# Refining a minibinder against a bacterial thioredoxin domain

The surface covered by the binder in this study is a patch of loops and adjoining helical turns on a bacterial thioredoxin domain-containing protein. It mixes aromatic and aliphatic side chains with acidic and basic ones. All structures and binding outcomes described here come from computation, and none from measurement.

Target sequence: MAVIVTNDQTFKQLISENEKVVVKYYADWCGACKMFAPKYRRVSDEEQYKDIVFLDVNAEENPDARHAAGVDNLPFLAIFKNGQLIEGSASGKEEYLRKLLEKLQQA

Starting sequence of the 82-residue minibinder: DKKLSSIKKQLYRFLESVIKKNNLESMKEYIEELKKVSSIKEILKLIKKIIKELKNSPNADSEDIKFRISFAEDLYKELKKQ

Predicted complex (target, then binder):
């Protein structure tokens, strides 16, 4: 499975156990989030990113995971390396997602 | 039209969520107002009312209300550009 649905009970373990993690935050009432979801899924299936764990987090239902990245609007993307937040920002742009993934692979 | 209908559906879900999570029973009147909306201009006016009410709520300083205000402000800005 390329995208892992995550909650506050499993978030910290997934971040700490995996070297390279990207997280997408959404809410069910967020229209831009719905438009971005298929782009995120497609990118997660690309061979060049097979070493990156792609997480999906409902920001409304998972305040601890939301707080970990400083989520201030939606959709929001964040990258974690070896358990540490590297960068995150509110964006639903595929270009920004790819920039984050490149940074995660270079760092 | 399809754009208006989609926006009304999203605002309805947004309002239901904020009312339920924050016990803002008085905001149910905005759900009733939303049902009667027939234009983007009316949506923009309603969003401004919602933002003002959230800023004046007893929980206005909470992270949850601030998060919802930020979302509503961005939605207003995006719709006004169109």
């Amino acid at each position: 499975m390329a995208v892992i649905v995550t909650n506050d009970q499993t978030f910290k373990q997934l971040i700490s156990e995996n070297e390279k993690v990207v997280v997408k935050y959404y809410a069910d009432w967020c229209g831009a989030c719905k438009m971005f979801a298929p782009k995120y899924r497609r990118v997660s299936d690309e061979e060049q990113y097979k070493d990156i764990v792609f997480l999906d987090v409902n920001a409304e239902e998972n305040p601890d995971a939301r707080h970990a990245a400083g989520v201030d609007n939606l959709p929001f993307l964040a990258i974690f390396k070896n358990g540490q937040l590297i960068e995150g920002s509110a964006s639903g742009k595929e270009e920004y997602l790819r920039k984050l993934l490149e940074k995660l692979q270079q760092a | 039209d399809k754009k208006l209908s989609s926006i009304k559906k999203q605002l309805y879900r947004f309002l239901e969520s904020v009312i339920k999570k924050n016990n803002l029973e008085s905001m149910k009147e905005y759900i009733e107002e939303l049902k009667k909306v027939s234009s983007i201009k009316e949506i923009l006016k309603l969003i401004k009312k919602i933002i003002k009410e959230l800023k004046n709520s007893p929980n206005a300083d909470s992270e949850d209300i601030k998060f919802r205000i930020s979302f509503a402000e961005d939605l207003y800005k995006e719709l006004k550009k169109q």

Each round makes one or more swaps in the working design, the best binder so far, and compares the variant with it. The starting design has no reliably modelled position on the target.

## 1. Round with K21R

The predicted verdict on K21R is essentially unchanged binding. The swap keeps a positive charge on the binder's helix 1, replacing an amine with a broader guanidinium group. Neither version settles into a dependable pose, so no contacts can be compared, and K21 stays.

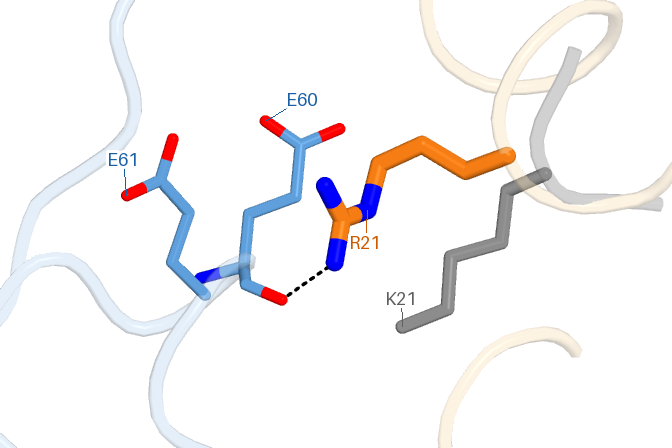
Close-up of K21R near target E60 and E61, with the old side chain in gray, the new one in orange and target residues in blue. The close-ups each come from a single predicted structure, whose polar contacts are dashed; some don't hold up in repeat predictions, and the text doesn't count them.

## 2. Round with F14R

The F14R variant is predicted to be a worse binder than the working design. Helix 1 trades an aromatic ring for a flexible, charged side chain. Losing hydrophobic surface may be the cost, although the placement is too uncertain to show it. F14 is retained.

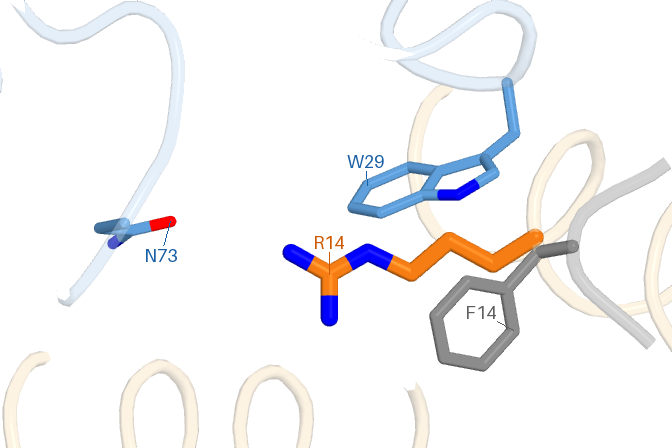
Close-up of F14R with target W29 and N73.

## 3. Round with E63A

Carrying E63A, the binder is expected to be weaker than the working design. Alanine removes a negative charge and most of a side chain from helix 4. With both poses uncertain, no particular contact explains the loss, and the swap is dropped.

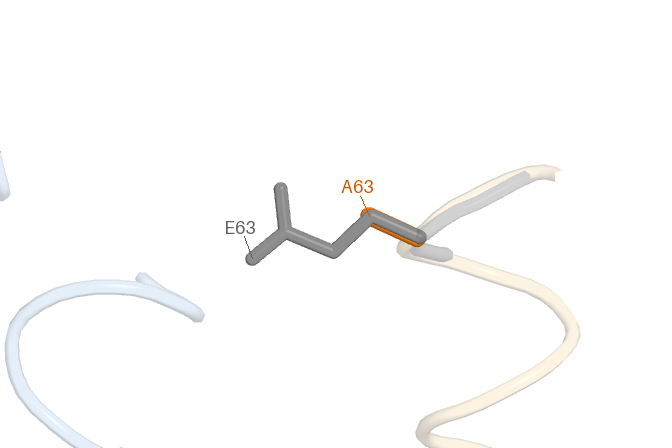
Close-up of E63A, with the old binder laid onto the new pose and no target residue near enough to draw.

## 4. Round with R13P+F14V

The computed affinity of R13P+F14V comes out behind that of the working design. Proline lacks the backbone NH needed for helical hydrogen bonding, and valine is smaller and less suited to helices than phenylalanine. Either could unsettle helix 1, but no trustworthy pose is available to check this. Neither is kept.

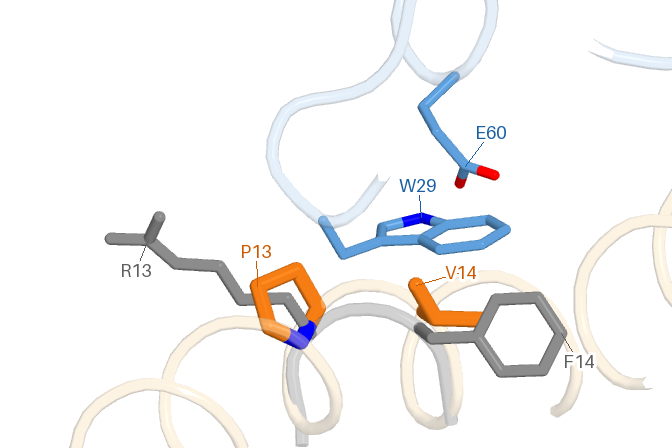
Close-up of R13P+F14V with target W29 and E60, the old binder laid onto the new pose.

## 5. Round with F14Y+F71I

If the binder takes on F14Y+F71I, its predicted engagement with the target is roughly preserved. The ring on helix 1 gains a hydroxyl, while one on helix 4 gives way to a branched aliphatic group. A tie between two poorly placed binders says little about either position, and the working design stands.

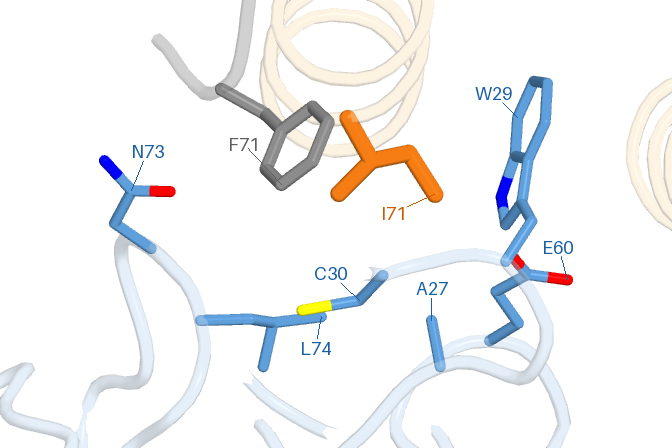
Close-up of F71I with target residues including W29, C30, N73 and L74.

## 6. Round with E63S+R68N

With E63S+R68N, the modelled outcome for binding is a decline. Both swaps replace long, charged side chains on helix 4 with short, neutral ones. The complex remains ill defined, so the loss cannot be traced to either, and both are discarded.

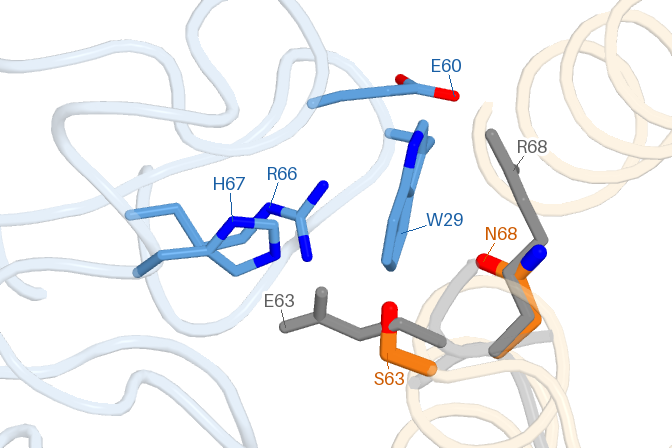
Close-up of E63S+R68N with target W29, E60, R66 and H67.

## 7. Round with Q10Y+F67Y

The computed verdict on Q10Y+F67Y is reduced binding. Tyrosine adds bulk at position 10 on helix 1 and a polar tip at position 67 on helix 4. Again no dependable contacts exist to account for the result, and the starting sequence remains the working design.

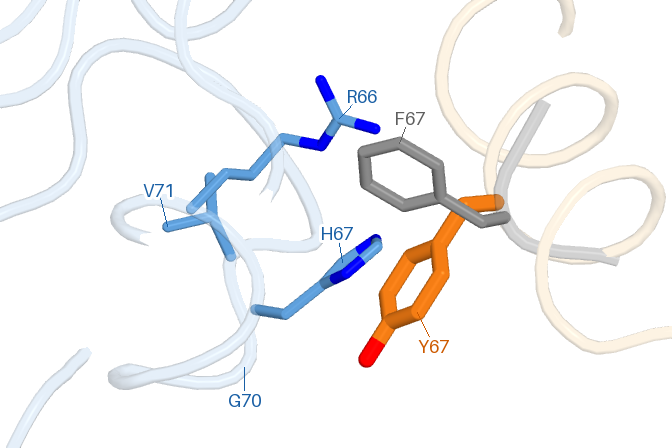
Close-up of F67Y with target R66, H67, G70 and V71, the old binder laid onto the new pose.

## 8. Round with R13K+R68K

The R13K+R68K variant is predicted to be a better binder than the working design. A well-defined pose now appears, in which K13 on helix 1 and K68 on helix 4 both rest against the target's loop residue W29. K68 also forms a salt bridge with target E60, while K13 lies near the like charge of target K34.

Lysine's methylene chain can lie along an indole ring while leaving its amine free to pair with an acid, which may suit this site. The contribution of each swap is unresolved, and both are carried forward.

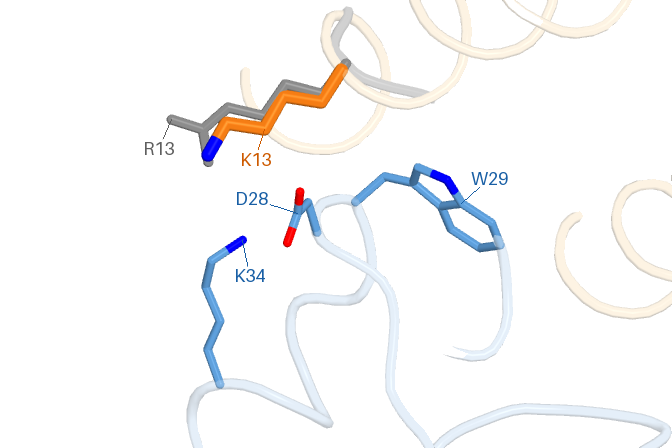
Close-up of R13K with target D28, W29 and K34.

## 9. Round with F67L

Carrying F67L, the binder is expected to be stronger than the working design. On helix 4, F67 touches target W29, A59, R66, D72, N73 and L74, whereas leucine keeps only the loop stretch D72 to L74. The binder also loses a salt bridge from E63 to target R66 and a hydrogen bond from S70 to the backbone of target D72.

These losses do not explain the gain, although the smaller hydrophobic side chain may seat more comfortably against the loop. L67 joins the working design.

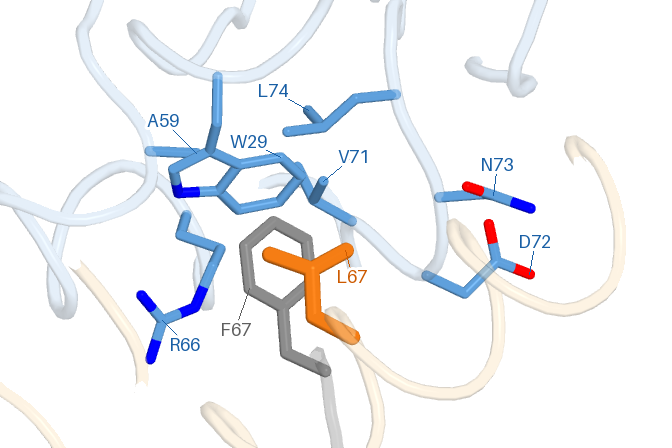
Close-up of F67L with target residues including W29, R66, D72, N73 and L74.

## 10. Round with F14V+F71D

The predicted affinity of F14V+F71D comes out far behind, and the variant has no reliable pose. In the working design, F14 leans on target W29, while F71 covers W29 and C30 and makes a backbone hydrogen bond with target N73. Valine shortens the reach from helix 1, and aspartate brings a charge to a nonpolar contact. Either could undermine the packing around W29, and both phenylalanines stay.

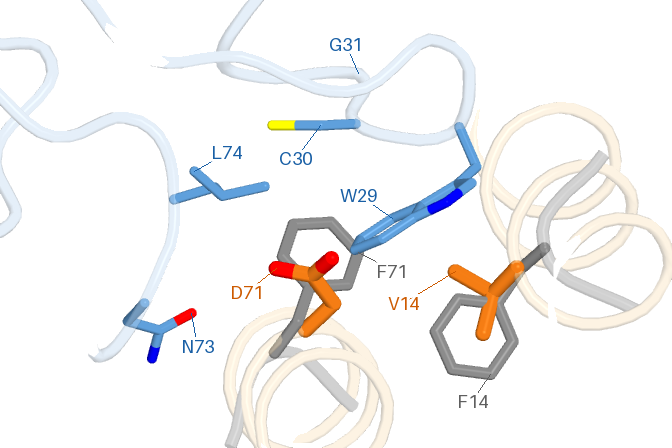
Close-up of F14V+F71D with target W29, C30, G31, N73 and L74, the variant laid onto the earlier design's pose.

## 11. Round with E63W+L67E

If the binder takes on E63W+L67E, its modelled engagement is severely impaired. E63's hydrogen bond to target H67 and L67's packing against target D72 to L74 give way to an uncertain placement. Glutamate at 67 would put a charge beside acidic D72 and nonpolar L74, and tryptophan at 63 may be too bulky. The effects cannot be separated, and neither swap is adopted.

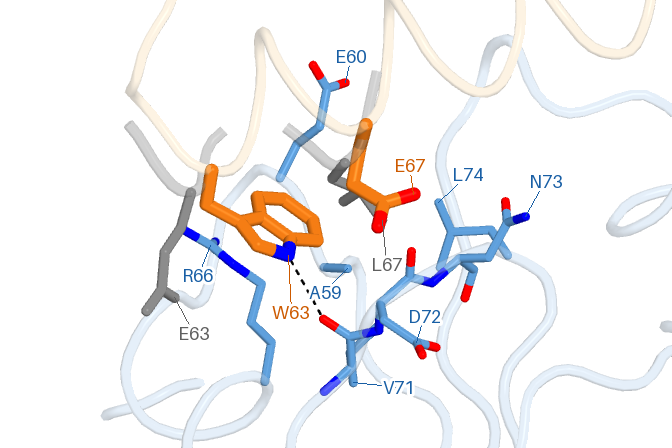
Close-up of E63W+L67E with target residues including E60, R66, D72, N73 and L74.

## 12. Round with K13R+K68A

With K13R+K68A, the computed outcome for binding is a steep decline. Arginine at 13 gives up the lysine's contact with target W29 and sits near positively charged K34. Alanine at 68 keeps neither the W29 packing nor the salt bridge to target E60. Binder S70 gains a hydrogen bond to the backbone of target D72, while L67 loses touch with that residue.

The result suggests that the lysines matter as a pair or singly, without showing which. Both are retained.

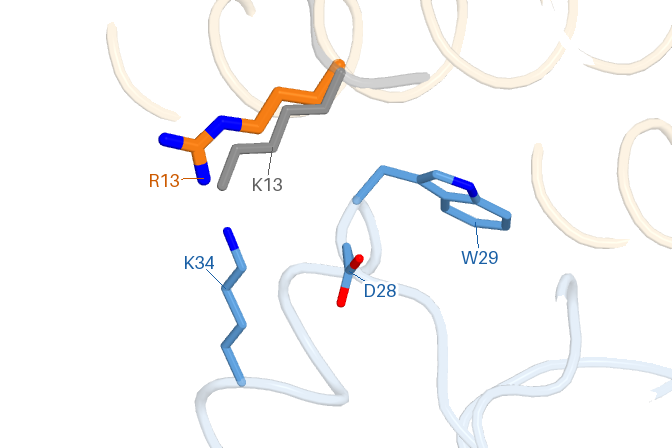
Close-up of K13R with target D28, W29 and K34.

## 13. Round with Q10I+F71H

The predicted verdict on Q10I+F71H is weaker binding. Q10 lies against target G31 and hydrogen-bonds to its backbone; isoleucine touches G31 and K34 but cannot make that bond. H71 still covers target W29 and C30 and adds a hydrogen bond to the W29 backbone, but the backbone bonds from binder positions 70 and 71 to target N73 disappear.

Binder E63 regains its salt bridge with target R66. The new polar contacts apparently do not offset the lost ones or the less hydrophobic ring, and the pair is dropped.

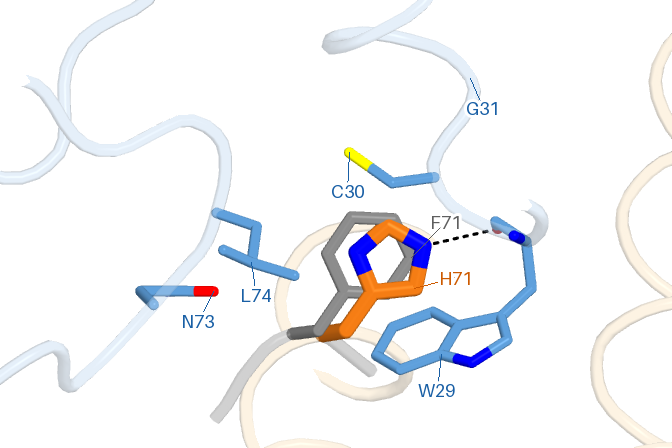
Close-up of F71H with target W29, C30, G31, N73 and L74.

## 14. Round with E63D+D74N

The E63D+D74N variant is predicted to be a better binder than the working design. Both swaps lie on helix 4. D63 keeps the hydrogen bond to target H67 with a shorter side chain, whereas N74 only grazes target N73, to which D74 is hydrogen-bonded.

The contacts offer no clear reason for the gain. Aspartate may have less flexibility to lose on binding, or removing a charge near target D72 may help. Both swaps enter the working design.

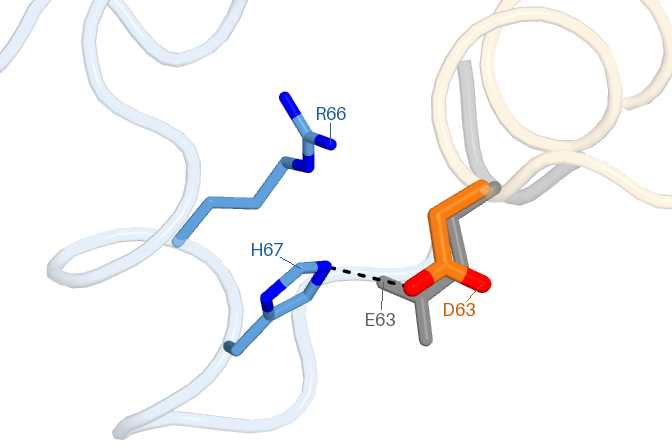
Close-up of E63D with target R66 and H67.

## 15. Round with L67F+F71Y

Carrying L67F+F71Y, the binder is expected to be about as strong as the working design. F67 reaches target W29, A59, R66 and V71 and keeps L74, but leaves D72 and N73. Y71 stays on target W29 and exchanges C30 for L74.

Elsewhere, binder D63 gains a salt bridge with target R66, K68 packs against target E60, and S70 trades its backbone bond with target N73 for a hydrogen bond to the D72 backbone. As in round 9, broader contact brings no predicted advantage, so L67 and F71 remain.

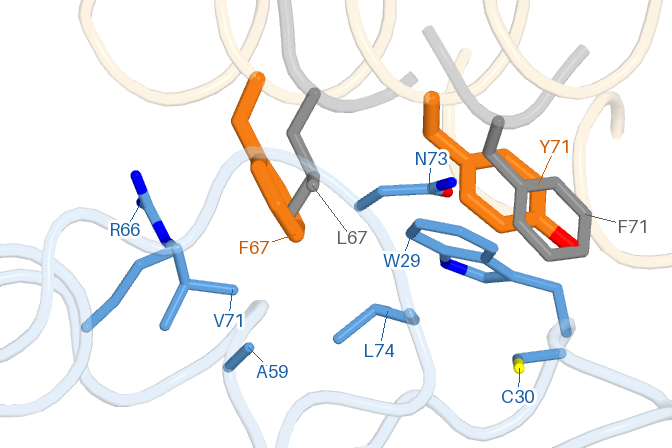
Close-up of L67F+F71Y with target residues including W29, C30, R66, V71 and L74.

## 16. Round with D63L+F71W

The computed affinity of D63L+F71W comes out about even. Leucine cannot keep D63's hydrogen bond and merely brushes target H67. Tryptophan covers target W29 and C30 as phenylalanine does and restores position 71's backbone bond to target N73. Each swap may be neutral, or one may offset the other, and the working design is unchanged.

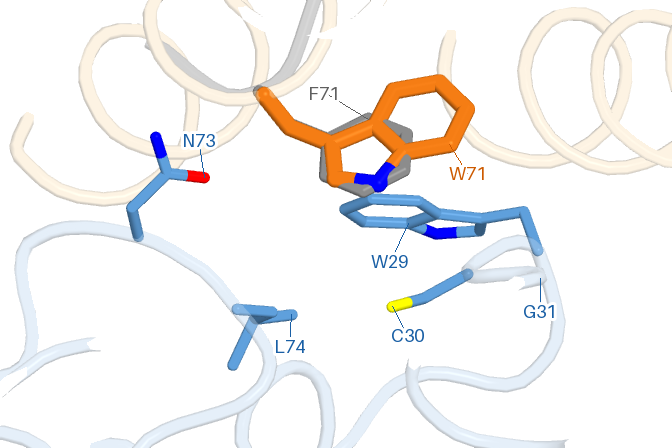
Close-up of F71W with target W29, C30, G31, N73 and L74.

## What the target wants from a binder

The best design comes from round 14 and carries R13K+E63D+F67L+R68K+D74N. It is predicted to bind far better than the starting design, through a well-defined interface.

Final sequence: DKKLSSIKKQLYKFLESVIKKNNLESMKEYIEELKKVSSIKEILKLIKKIIKELKNSPNADSDDIKLKISFAENLYKELKKQ

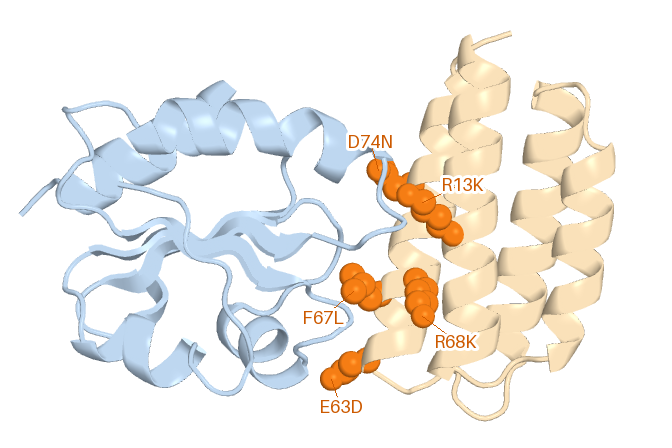
The whole final complex, with the target in pale blue, the binder in pale orange and side chains that differ from the start as orange spheres.

The predictions favor a binder that surrounds target W29 from helices 1 and 4, using lysines at 13 and 68 and aromatic rings at 14 and 71. Position 71 also covers target C30, and tyrosine or tryptophan is tolerated there in the combinations tried. Leucine at 67 suits the target's D72 to L74 loop and is the only swap shown to help on its own.

Polar contacts frame this center. Binder K68 and K21 form salt bridges with target E60 and E61, respectively, and binder D64 pairs with target R66. Binder Q10 hydrogen-bonds to the target's G31 backbone, S17 to E60, D63 to H67, and S70 makes a backbone bond with N73. The roles of S17, D64 and S70 are untested, and the acid at 63 appears dispensable in at least one combination.

The predictions disfavor acidic side chains at 67 or 71, a shortened side chain at 14 or 68, and proline in helix 1, although each was tried only alongside another swap. They favor close nonpolar packing around W29 and the neighboring loop, with complementary charges at the rim, over simply adding contacts.